Interviewer: How does a binder cover exposed leucines and prolines while also satisfying the charged side chains around them? That is the problem at this site on a Deinococcus antibiotic biosynthesis monooxygenase.

The target sequence is: MIAVTSDAHLNPDRLDEARTILLDLQAHALIEGGCLSYVFAAALEDPAHIRGFEEWADDASLEAHLSAPALAATLERLGPLLTRPPVVTRYAVSEHGPIEL

The starting minibinder, our first baseline, is: PTALENLEALVVRLRGFLENGVSPSDAAEIERIKEKAERYLDEAMGSPDLAVRYRAIDALIEAMFSIGVLKEKIEKARQ

In silico complex, binder last:
Amino acid sequence: MIAVTSDAHLNPDRLDEARTILLDLQAHALIEGGCLSYVFAAALEDPAHIRGFEEWADDASLEAHLSAPALAATLERLGPLLTRPPVVTRYAVSEHGPIEL
Amino acid sequence: PTALENLEALVVRLRGFLENGVSPSDAAEIERIKEKAERYLDEAMGSPDLAVRYRAIDALIEAMFSIGVLKEKIEKARQ
Repeated sequence: MIAVTSDAHLNPDRLDEARTILLDLQAHALIEGGCLSYVFAAALEDPAHIRGFEEWADDASLEAHLSAPALAATLERLGPLLTRPPVVTRYAVSEHGPIEL
Repeated sequence: PTALENLEALVVRLRGFLENGVSPSDAAEIERIKEKAERYLDEAMGSPDLAVRYRAIDALIEAMFSIGVLKEKIEKARQ
């Protein structure tokens, strides 16, 4: 399983434009093969500070997502809507599951 | 299409910006992005290694955000 986190800062003057694109990306990613979860959320203190969390079944599924022309086009559209480069991080996850108490 | 195919297309687009004329500072930024993409293309060419493919993907992701910014800047300057 591969986990992906993202940290993005939207231009506050273009918030609606960016959120529309991010919602569309979220919806399309969730139906992709090997996508286990895919969500964007706004930070409680700042609606322009977006955190993303994704889970992919394997490296092949994530590679297919990241190589898709539709994603490349979406990233190009998002570029001018951010105030700084986003931080995106991959984690190779050997064990995962709910905490059982 | 693969990340390598997308990077190749990106290099062609970046060269087109340079050929159409841009400011010296924009030209420097375009050259930086293009050189990075070309380096990862050379590294990834013919390699089946997942780590090498991820580096090419990382370069593509960075470049797509940057080209979006650059395209909007150039279009505004020409209005």

Designer: Its third helix lays hydrophobic residues along target Leu66, Leu75 and Leu82, with salt bridges around them. All the structures and binding effects here come from computation, not measurement.

Interviewer: What happens with asparagine in place of the binder's Leu50 and methionine in place of Phe65?

Designer: Computed binding goes down sharply. Asn50 only grazes target Asp59, where leucine rested. Met65 keeps most of the ring's neighbours but loses target Leu78, so a flexible chain may fill that hydrophobic patch less well.

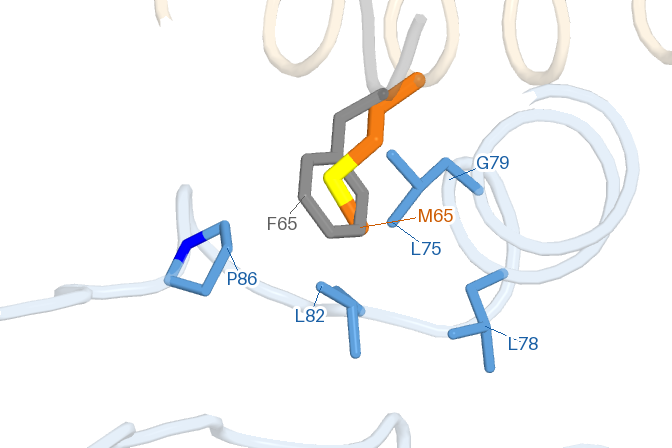
Methionine in place of Phe65 near target Leu75, Leu78 and Leu82, with the old side chain gray, the new orange and target residues blue. Throughout, dashed lines are the polar contacts of just the one model drawn; the text counts only contacts that most of the models share.

Interviewer: And glutamate in place of Gly68, with aspartate in place of Glu72?

Designer: That candidate scores far below the baseline, with no reliable bound arrangement. Gly68 lies close to target Glu76 and Pro80, where glutamate could bring crowding and repulsion. The shorter aspartate might also miss Glu72's salt bridge to target Arg14.

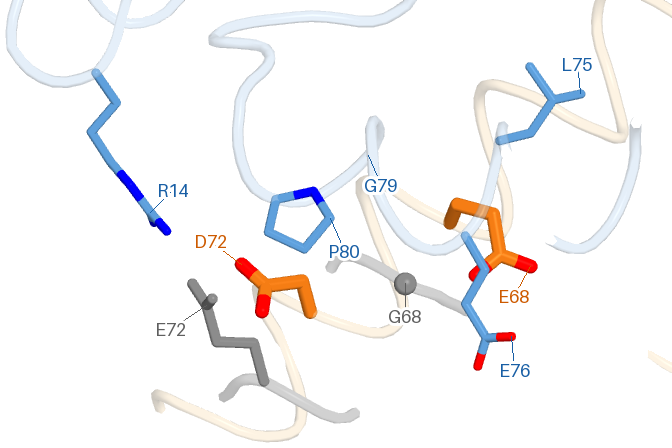
Glutamate in place of Gly68 and aspartate in place of Glu72, near target Arg14, Glu76 and Pro80.

Interviewer: What about glutamate in place of Tyr54 and glutamine in place of Ile61?

Designer: They are expected to hurt badly, and the binder's placement becomes uncertain. Tyr54 hydrogen-bonds to target Asp59, which glutamate would probably repel. Ile61 covers target Leu66 and Leu75, unlikely partners for a polar amide.

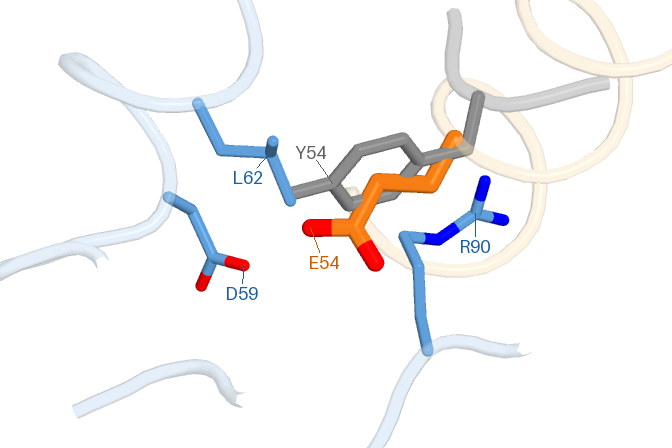
Glutamate in place of Tyr54, overlaid on the baseline pose near target Asp59, Leu62 and Arg90.

Interviewer: Lysine in place of Glu8 and glutamine in place of Leu60?

Designer: Computed binding goes up, making this the new baseline. Position 8, on the first helix, has no lasting target contact either way, and position 60 trades a light touch on target Leu66 for one on Ala72. Binder Met64 gains target Leu75 while binder Ile61 loses Leu66. These small shifts don't clearly explain the gain.

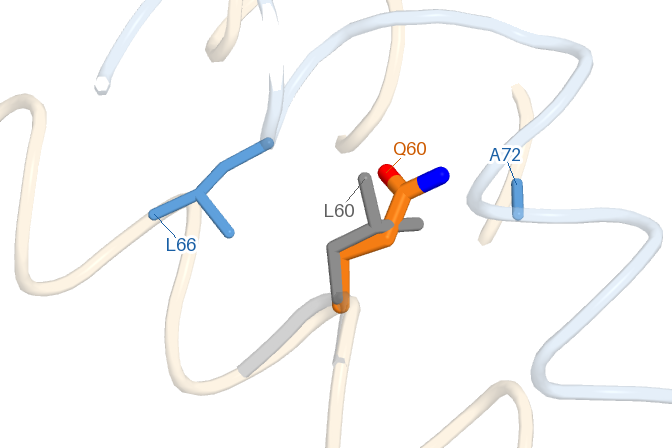
Glutamine in place of Leu60, near target Leu66 and Ala72.

Interviewer: How about alanine in place of Pro1 and valine in place of Leu50?

Designer: The pair is expected to reduce affinity. Valine still meets target Asp59, but alanine gives up proline's contact with target Pro69, and binder Met64 leaves target Leu75. New contacts with target Leu66 and Ser67 apparently don't compensate.

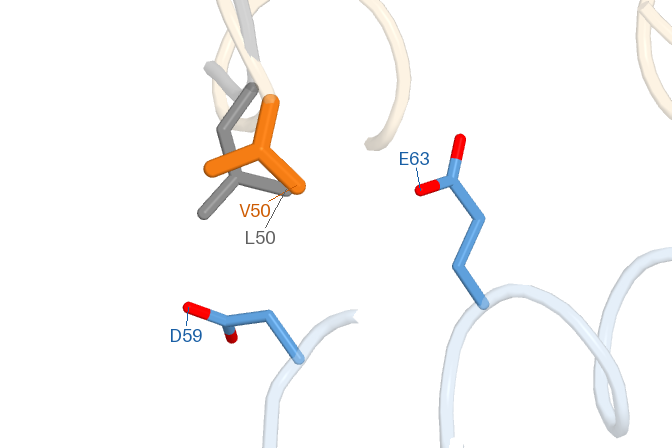
Valine in place of Leu50, near target Asp59 and Glu63.

Interviewer: Glutamate in place of Phe65, with tyrosine in place of Glu72?

Designer: This scores far below the baseline and yields no trustworthy complex. Glutamate would put a charge among the target leucines that Phe65 covers, and tyrosine cannot form the salt bridge to target Arg14. Either could be responsible.

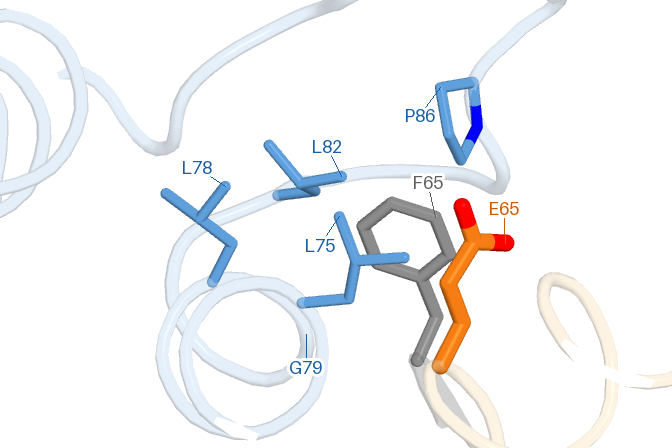
Glutamate in place of Phe65, overlaid on the baseline pose near target Leu75, Leu78 and Leu82.

Interviewer: What of glutamine in place of Arg13 and valine in place of Ile61?

Designer: Computed binding goes down. Gln13 drops the first helix's salt bridge to target Glu76. Val61 still reaches target Leu75, but binder Met64 no longer does, so looser packing may contribute.

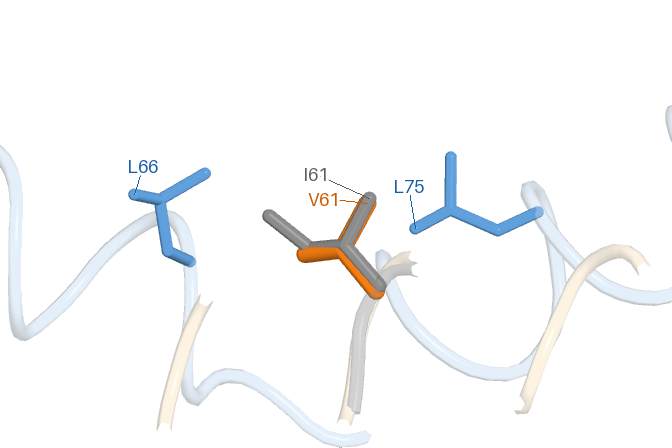
Valine in place of Ile61, near target Leu66 and Leu75.

Interviewer: On the second helix, glutamate in place of Ala28 and phenylalanine in place of Met45?

Designer: Together they are expected to enhance affinity, and both join the baseline. Position 28 stays out of contact, while Phe45 settles against target Ser67, which methionine didn't hold. Binder Lys34 takes over target Glu76 from Arg13, Gln60 hydrogen-bonds to the backbone of target Leu66, and Tyr54 gains target Glu63. Binder Pro1 and Asn6 let go, so the benefit may come from the second helix replacing the first as a support.

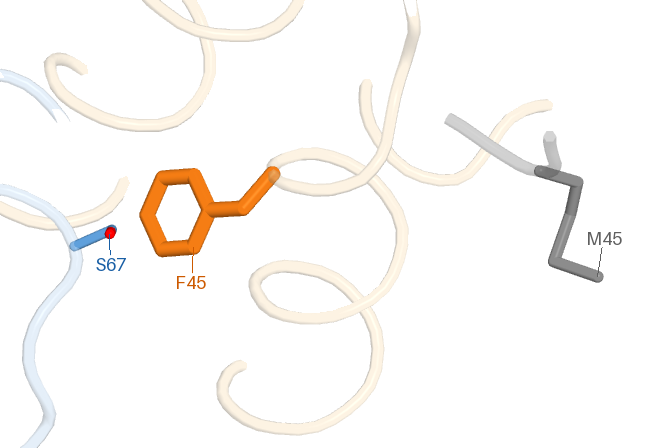
Phenylalanine in place of Met45 near target Ser67, with the old binder overlaid on the new pose.

Interviewer: Asparagine in place of Tyr54 and leucine in place of Gln60?

Designer: Computed binding goes down steeply. Asn54 still touches target Arg90 but lacks tyrosine's hydrogen bonds to it and to Asp59, and leucine's side chain cannot bond to the backbone of target Leu66. The binder shifts, losing its Lys34 and Phe45 contacts.

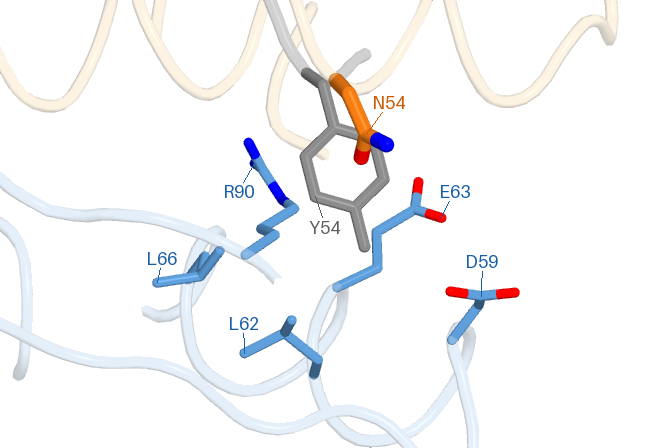
Asparagine in place of Tyr54, near target Asp59, Leu62 and Arg90.

Interviewer: Phenylalanine in place of Ile57 and tyrosine in place of Ile61?

Designer: The candidate scores about level, so the baseline stays. Phe57 spreads from target Leu66 onto Glu63 and Ser67, while Tyr61 keeps target Val88 and exchanges Pro86 for Leu75. Binder Tyr54 loses its hydrogen bond to target Asp59, perhaps cancelling the extra packing.

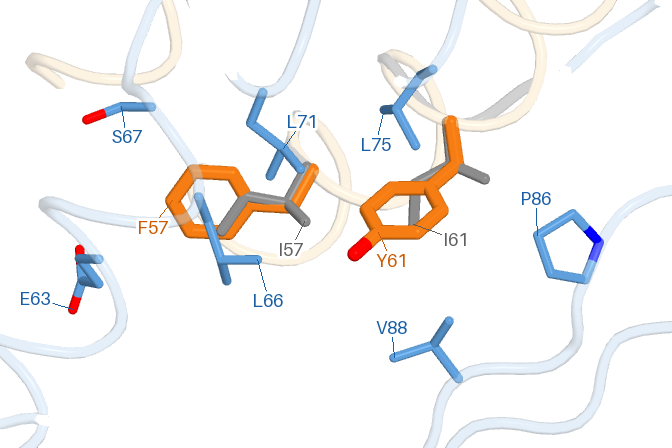
Phenylalanine in place of Ile57 and tyrosine in place of Ile61, near target Leu66, Leu75 and Val88.

Interviewer: What follows from methionine in place of Gln60 and tryptophan in place of Glu72?

Designer: They are expected to reduce affinity greatly. Trp72 stays against target Pro80 without the salt bridge to Arg14, and Met60 loses the hydrogen bond to target Leu66. Binder Lys34 and Phe45 disengage too. Hydrophobic bulk seems a poor replacement for these polar links.

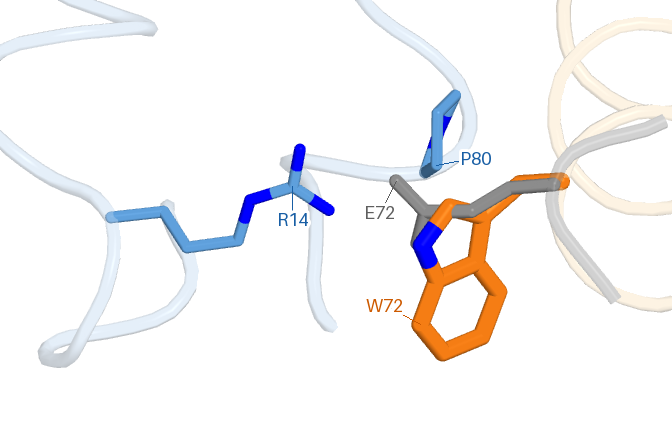
Tryptophan in place of Glu72, near target Arg14 and Pro80.

Interviewer: Glutamate in place of Lys34 and glutamine in place of Phe45?

Designer: That scores far below the baseline. The salt bridge to target Glu76 and the packing against target Ser67 both vanish, and binder Ile61 leaves target Pro86 and Val88. The first helix regains its contacts, which suggests they cannot make up for those lost.

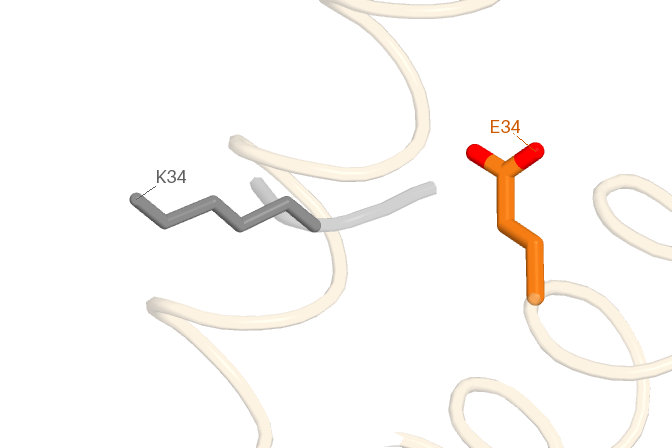
Glutamate in place of Lys34, with the old binder overlaid on the new pose and no target residue near enough to draw.

Interviewer: Methionine in place of both Arg53 and Gly68?

Designer: These substitutions are expected to hurt severely, and no dependable pose emerges. Methionine cannot replace Arg53's salt bridge to target Glu63, and at position 68 it may collide with the target around Glu76 and Pro80.

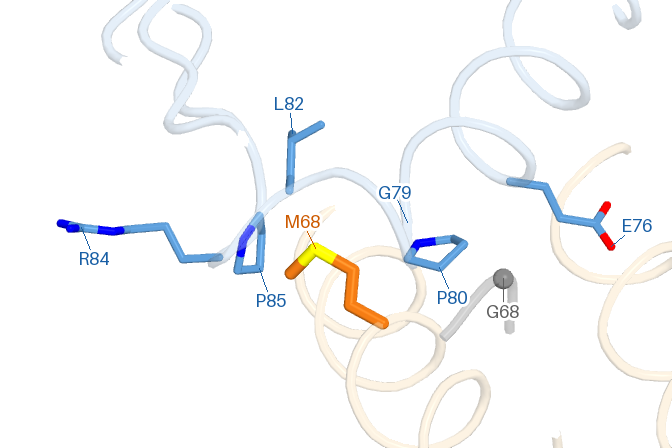
Methionine in place of Gly68, overlaid on the baseline pose near target Glu76, Gly79 and Pro80.

Interviewer: Histidine in place of Arg53 and glutamine in place of Met64?

Designer: Computed binding goes far down, leaving the docking unresolved. Histidine, shorter and mostly neutral, probably pairs poorly with target Glu63. Glutamine would put a polar group where Met64 covers target Ala72 and Leu75.

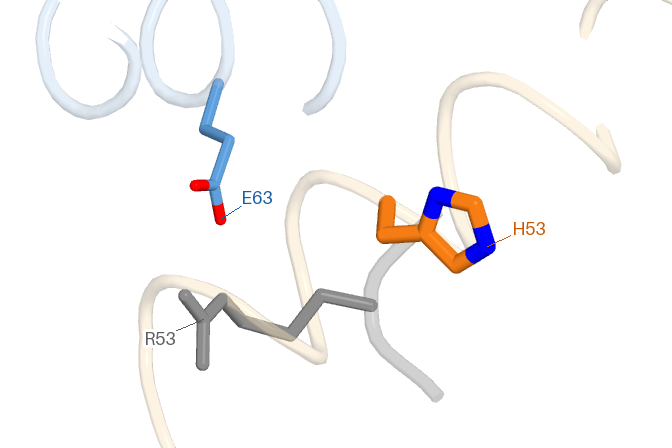
Histidine in place of Arg53, overlaid on the baseline pose near target Glu63.

Interviewer: Valine in place of Ile61, now with threonine in place of Val69?

Designer: It scores below the baseline. Val61 keeps target Pro86 but falls short of Val88. Thr69 swaps packing against target Gly79 for a hydrogen bond to its backbone, which apparently doesn't repay the lost nonpolar contact.

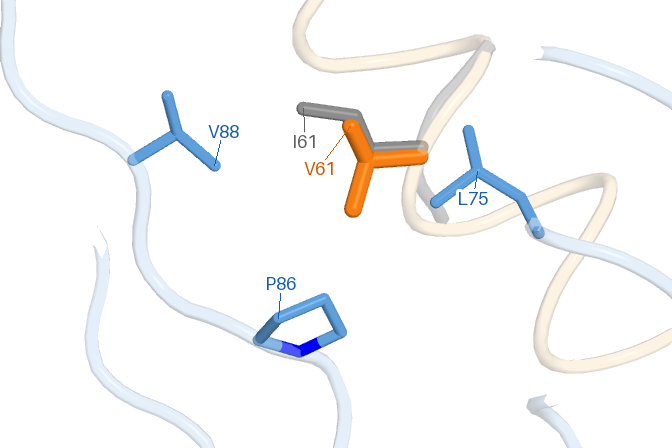
Valine in place of Ile61, near target Leu75, Pro86 and Val88.

Interviewer: And phenylalanine in place of both Met64 and Gly68?

Designer: This is expected to reduce affinity drastically, with no credible binding geometry. A rigid ring may not fit where methionine lies against target Ala72 and Leu75, and another in glycine's narrow space could hold the helix off the surface.

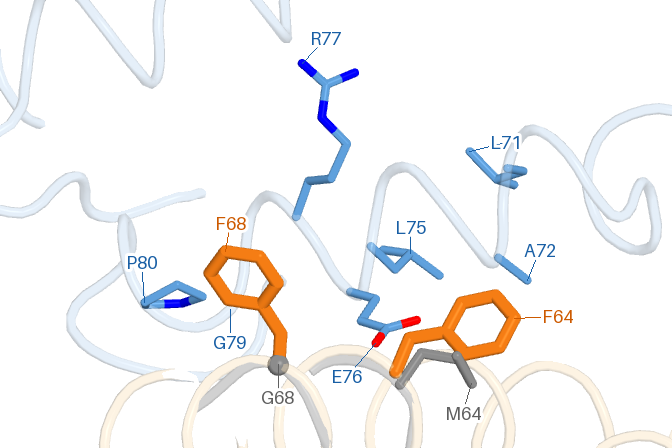
Phenylalanine in place of Met64 and Gly68, overlaid on the baseline pose near target Ala72, Leu75, Glu76 and Pro80.

Interviewer: Which design comes out best overall?

Designer: The one carrying Lys8, Glu28, Phe45 and Gln60. It scores far above the start, and its interface is predicted with confidence.

Its sequence is: PTALENLKALVVRLRGFLENGVSPSDAEEIERIKEKAERYLDEAFGSPDLAVRYRAIDAQIEAMFSIGVLKEKIEKARQ

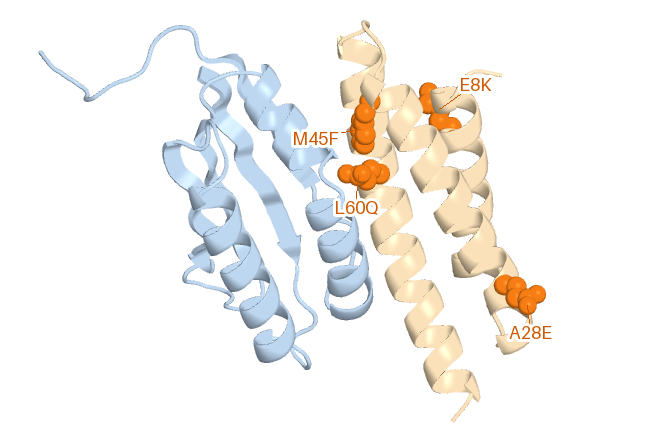
The whole final complex, with the target pale blue, the binder pale orange and side chains that differ from the start as orange spheres.

Interviewer: So what does this target want from a binder?

Designer: The substitutions come in pairs, so individual roles are inferred. The predictions favor a hydrophobic helix face, with Ile57, Ile61, Met64 and Phe65 covering target Leu66, Val88, Leu75 and Leu82. Rings at 57 and 61 are tolerated together, whereas both candidates with valine at 61 score lower.

Around that core, they favor matched charges: binder Arg53 with target Glu63, binder Glu72 with target Arg14, and binder Lys34 and Lys71 with target Glu76. They also favor Tyr54 bonding to target Asp59 and Arg90, Gln60 bonding to the target backbone, and Phe45 against target Ser67. They argue against polar or charged residues in the hydrophobic face, giving up those salt bridges, and putting a large side chain in place of Gly68.